Substitutions in a minibinder against a bacterial monooxygenase

The target was an antibiotic biosynthesis monooxygenase from a Pseudonocardiales bacterium. The site spanned helices and an adjoining strand, where charged side chains lay among hydrophobic ones. All structures and binding effects described here were computed rather than measured, and may be mistaken.

Target sequence: MTNDHEVVDQAVVVIAHYRAQEGAEDTVAALLAEYSGLVRAEPGCAAFSAHQAYEDPREFVLCERYRDRTAFDQHCTSPHYLSIARDRIRPLLDRRDVTLYKGTLEP

Starting binder, a 74-residue minibinder: SKAEKKEKRRLIKYYRYLLKEAPKQGIKEDTWEVENMPIPELRGDIIAVMEKLGMDVSEFIAEIIKEEAEAANQ

Folding the sequences together gives this model.
């Protein structure tokens, strides 16, 4: 058996931080709620949750997990990604940071 | 990886070309800093602009599928 610290699954984990423009926070929250249901319905999506920060209503974090890289590519070309996330949410943001991580690390 | 950085530069160059063409057809596209975008997002952005420009995306999508299949075999 191998005891290295390699990735144990092919998942793509995504952490995204959005900062809504001033006054847009309620609209971004509503769009993220609608978007969340559509993303979770993707065959390749294992998890998707969006969260508004406790102390700053303009700050949001998205925690996402896709089965593999192909599933994440399909997500990024899906109609709901291109219409809601790209064309409706993104223009309401002052800042958008998206970072990909490999799947779970195990000892 | 070196290969992923080279692919990303190629995609950014193509995306910027599309963003230069869009206003010529009256299509308004917001610009974002692309240097830190993951490749899958950049591919989605390219497809979105190609579709708005009335371009056929089928060869570009086929290229994505081929590249991901090759990556999965490495």

Each design was compared with the parent sequence, meaning the best one up to that point. Substitution positions refer to the binder. Because substitutions came in pairs, their individual effects could not be separated.

The first design changed E to Q at position 41 and K to I at position 52, both in helix 2. Binder E41 had formed a salt bridge with target R96 and touched V98, while binder K52 had paired with target D87, close to the like-charged R86. Predicted affinity fell sharply. No reliable pose emerged, possibly because two salt bridges were removed at once.

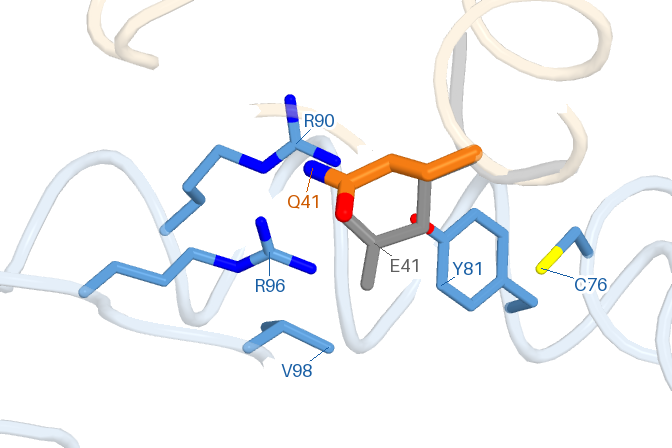
E to Q at position 41, overlaid on the parent pose, with the old side chain gray, the new one orange and target residues including R96 and V98 blue. Throughout, dashed lines are the polar contacts of just the one model drawn; the discussion ignores those that don't recur across predictions.

Two loop substitutions followed, E to F at position 29 and D to W at position 30. The glutamate had bridged to target R86, near D87, and the aspartate had grazed target P91. This design scored far below the parent sequence and could not be placed with confidence. Aromatic rings may have been a poor exchange for acids beside an arginine.

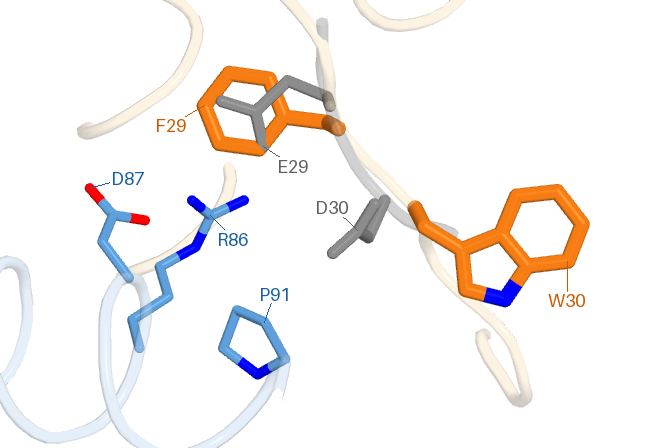
E to F at position 29 and D to W at position 30, overlaid on the parent pose near target R86, D87 and P91.

Another design combined R to F at position 43, in helix 2, with E to Q at position 68, in helix 3. The arginine had formed a salt bridge with target D73 and the glutamate with target R69, each also lying near a like charge. Predicted affinity fell steeply. The phenylalanine only brushed target T77, the glutamine only brushed R69, and binder I47 lost its packing on T77. Relieving repulsion apparently did not repay the lost bridges.

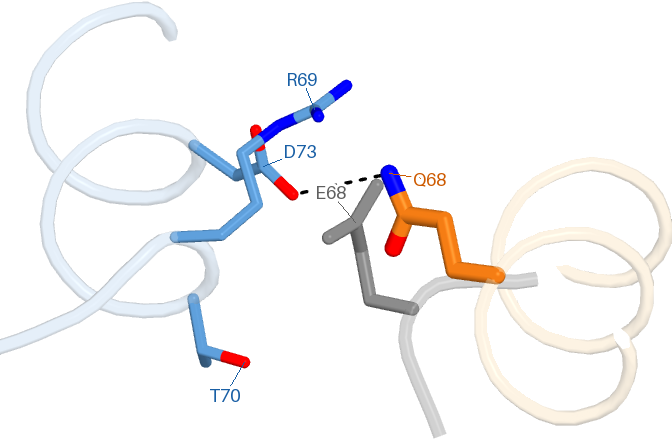
E to Q at position 68, with target R69, T70 and D73.

G to A at position 44 was paired with K to A at position 52. The glycine, in helix 2, had lightly touched target C76, T77 and L82, and the lysine had bridged to D87. The pair scored well below the parent sequence, with no dependable pose. The added methyl group may have crowded the target, or the missing bridge may have been responsible.

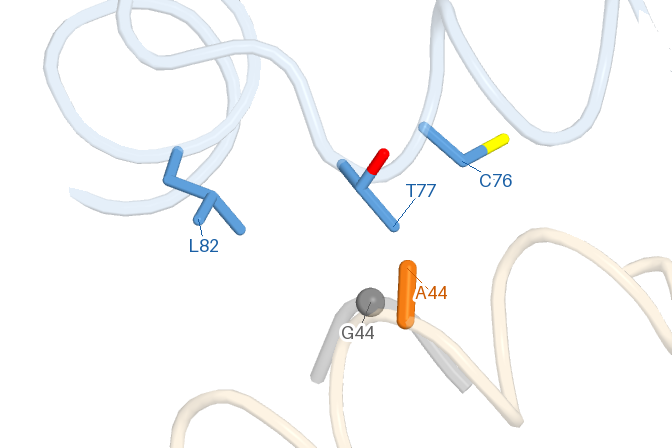
G to A at position 44, with target C76, T77 and L82.

Next came Y to W at position 15, in helix 1, and M to G at loop position 37. The tyrosine had hydrogen-bonded to target R86, and the methionine had grazed R90. A large fall in predicted affinity followed, and the binding mode was uncertain. Tryptophan lacks the tyrosine hydroxyl, and glycine may have loosened the loop.

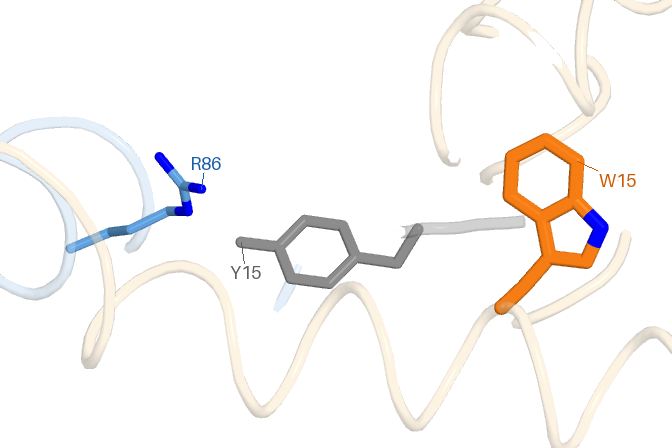
Y to W at position 15, overlaid on the parent pose beside target R86.

E to D at position 41 and E to K at position 68 altered the partners of target R96 and R69, respectively. The design scored far lower than the parent sequence and had no convincing pose. Aspartate kept the charge but perhaps lacked the reach, while lysine brought a positive charge toward an arginine.

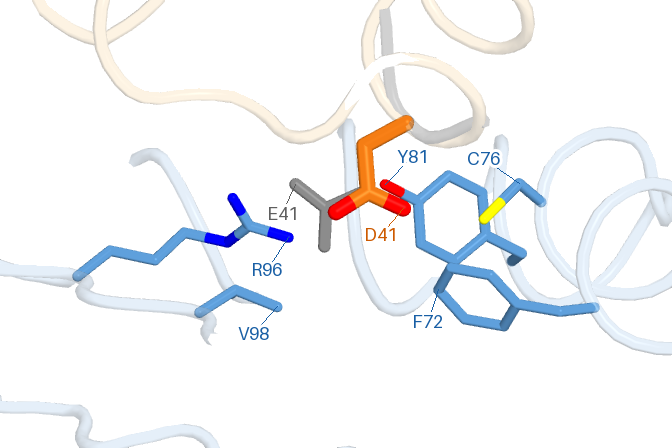
E to D at position 41, overlaid on the parent pose near target F72, R96 and V98.

E to Q at position 4, in helix 1, accompanied E to Y at position 29. The former glutamate had made only a glancing contact with target R69, whereas the latter had bridged to R86. Predicted affinity fell markedly, and the placement was unreliable. Removing negative charge near two target arginines was a plausible cause.

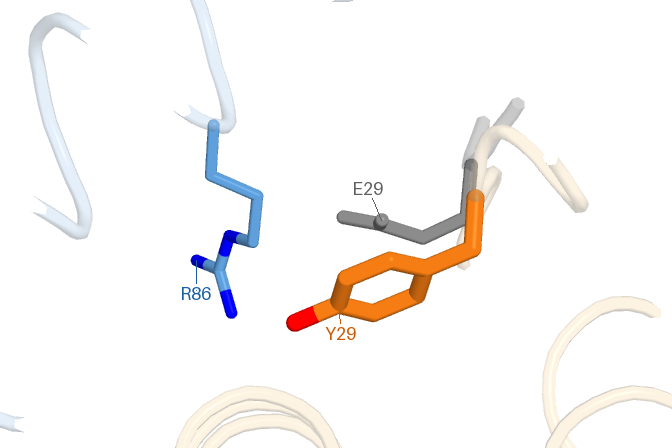
E to Y at position 29, with target R86.

E to Y at position 29 was also combined with K to L at position 52, replacing the salt-bridge partners of target R86 and D87. This design scored far beneath the parent sequence and gave no trustworthy pose. These adjacent target charges probably suited charged partners better than hydrophobic ones.

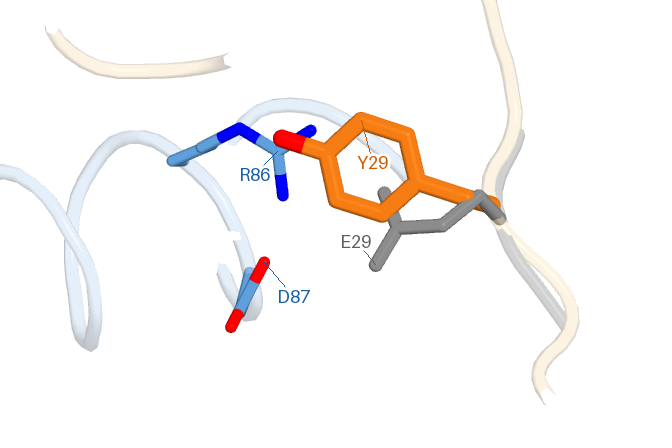
E to Y at position 29, overlaid on the parent pose near target R86 and D87.

M to K at position 37 was tried with E to D at position 41. The methionine had lain at the edge of target R90, and the glutamate had reached R96 and V98. The fall in predicted affinity was large, and no pose was well supported. Lysine may have repelled R90, and the shorter acid may again have fallen short.

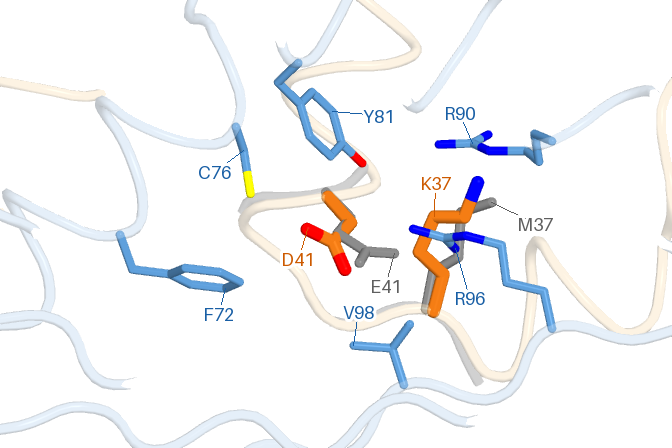
E to D at position 41 and M to K at position 37, overlaid on the parent pose near target R90, R96 and V98.

Y to W at position 15 was then joined by E to I at position 41, replacing a hydrogen-bond partner of target R86 and the salt-bridge partner of R96. The design scored below the parent sequence. The tryptophan scarcely reached R86, and the isoleucine packed against target F72 and V98. That hydrophobic contact may have partly offset the lost polar interactions, since the decline was smaller than in earlier designs.

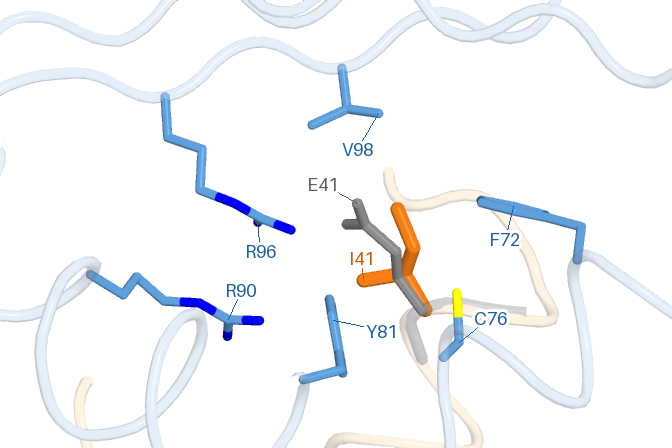
E to I at position 41, with target residues including F72, R96 and V98.

D to Y at position 30 and E to Q at position 41 replaced a light contact with target P91 and the bridge to R96. Predicted affinity fell a long way. The tyrosine nevertheless rested on P91, and the glutamine touched target C76 and hydrogen-bonded to R96. A neutral hydrogen bond was perhaps no match for the salt bridge.

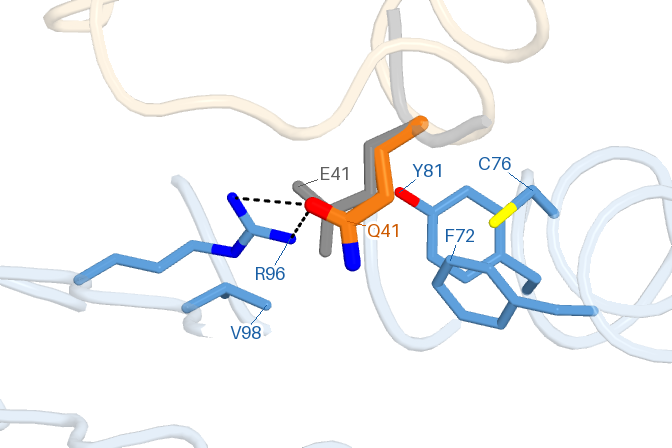
E to Q at position 41, with target residues including C76, R96 and V98.

I to V at position 47, in helix 2, was combined with E to N at position 68. The isoleucine had packed on target T77, and the glutamate had bridged to R69 while pressing against the like-charged D73. This design scored above the parent sequence and replaced it. The valine kept the T77 contact, and the asparagine touched R69 and hydrogen-bonded to D73. Binder W32, A48 and I64 gained packing on target P91, L82 and D73, respectively, although W32 left target L93 and R96, and binder Y15 lost its hydrogen bond to R86. Exchanging repulsion for a hydrogen bond may have helped. The earlier glutamine design had made no such bond, but had also lacked binder R43.

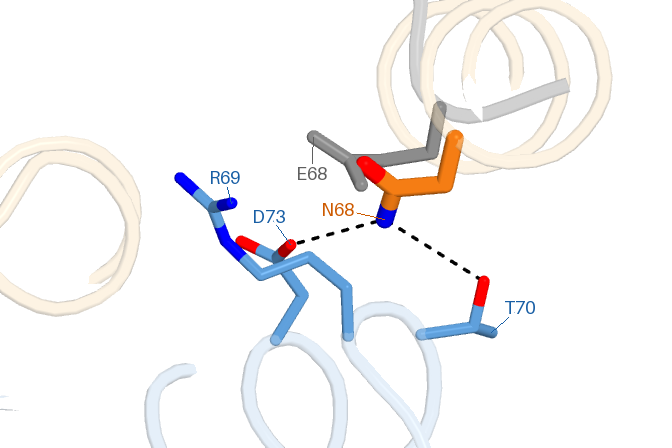
E to N at position 68, with target R69, T70 and D73.

On this background, P to G at position 40 was paired with A to Y at position 71. The proline, in helix 2, had packed against target R69, F72, D73, C76 and L100, while the alanine, in helix 3, had no lasting contact. Predicted affinity fell. The glycine only skimmed F72, D73 and C76, and the tyrosine found no steady partner. Binder E4 gained a bridge to target R69, but binder W32 lost P91. The proline ring had probably supplied both packing and rigidity.

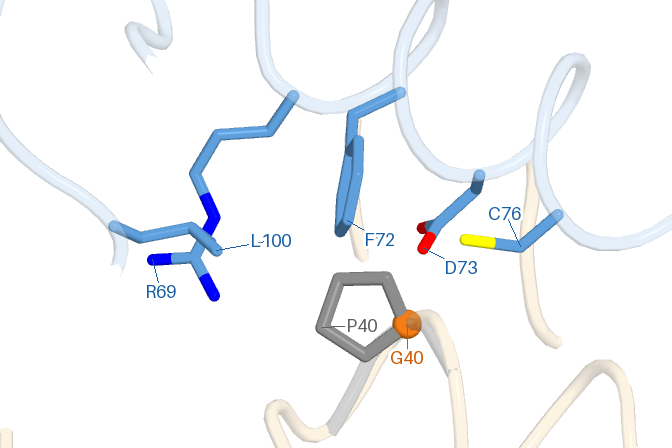
P to G at position 40, with target R69, F72, D73, C76 and L100.

Another design carried P to Y at loop position 38 and K to E at position 66, in helix 3. The proline had rested on target V98 and L100, and the lysine had no persistent contact. Predicted affinity rose, and this became the parent sequence. The tyrosine packed along target T99 and L100 and hydrogen-bonded to the L100 backbone, while binder V47 left target T77. The new strand contacts were the likelier explanation, although the glutamate, which made no steady contact, could have acted through overall charge.

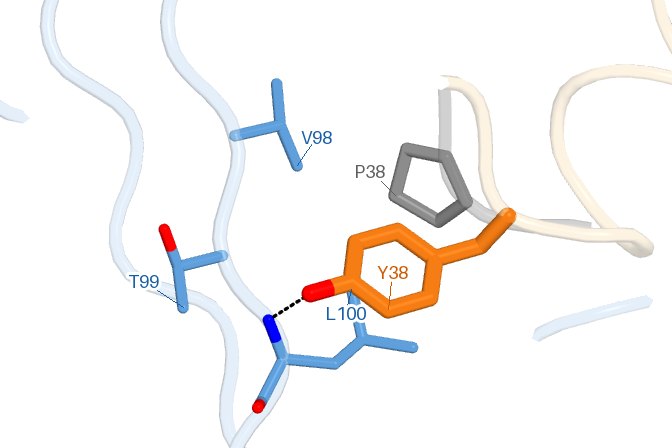
P to Y at position 38, with target V98, T99 and L100.

R to W at position 43 was tested with E to Q at position 51, in helix 2. The arginine had packed against target D73 and formed a salt bridge with it, and the glutamate had grazed L82. The design scored far below the parent sequence, without a credible pose. A bulky neutral ring presumably could not satisfy D73.

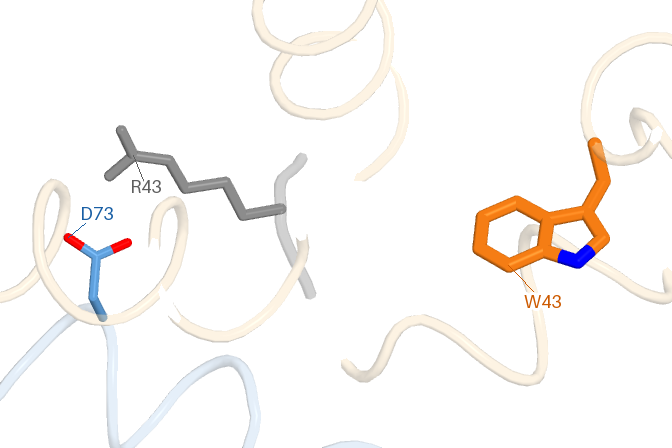
R to W at position 43, overlaid on the parent pose beside target D73.

R to W at position 43 was also paired with A to Y at position 71, replacing the D73 partner and a residue with no steady target contact. Predicted affinity fell sharply, and the pose was again unresolved. The loss of the arginine, shared with the preceding design, was the simplest explanation.

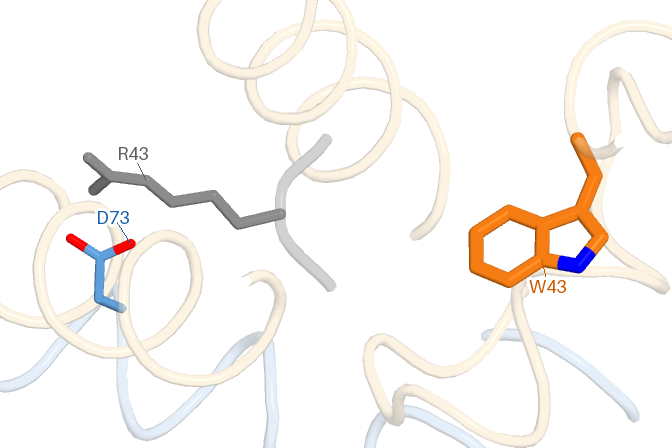
R to W at position 43, overlaid on the parent pose near target D73.

The best design carried P to Y at position 38, I to V at position 47, K to E at position 66 and E to N at position 68. It scored far above the starting binder, and its interface was predicted with confidence.

Final sequence: SKAEKKEKRRLIKYYRYLLKEAPKQGIKEDTWEVENMYIPELRGDIVAVMEKLGMDVSEFIAEIIEENAEAANQ

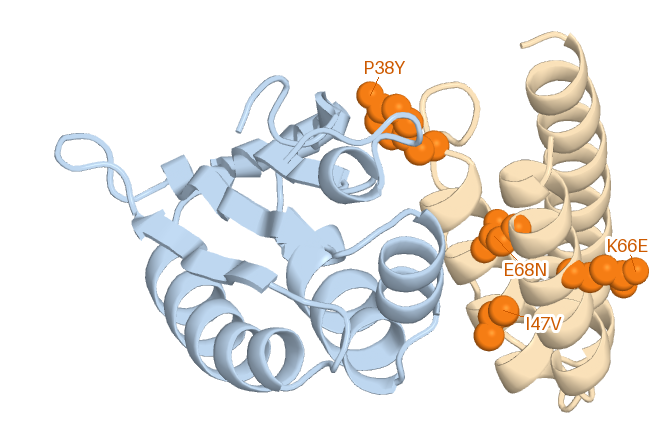
The final complex, with the target pale blue, the binder pale orange and the substituted side chains as orange spheres.

Overall, the predictions favored a binder that complemented the target's charges. Binder E29 and D45 met target R86, with D45 also reaching R90, while binder E41 met target R96 and binder E4 met R69. Binder K52 paired with target D87, and binder R43 and the neutral N68 shared target D73. Favored packing included binder P40 on target F72 and C76, binder Y38 along target T99 and L100, and binder W32 on target R90 and P91. The small binder residues V47 and A48 lay against target L82, and binder I61 and I64 against target T77 and D73. Within the limits of paired substitutions, the predictions argued against aromatic residues at positions 29 and 43, hydrophobic ones at 52, a shorter or neutral side chain at 41, and glycine at 40.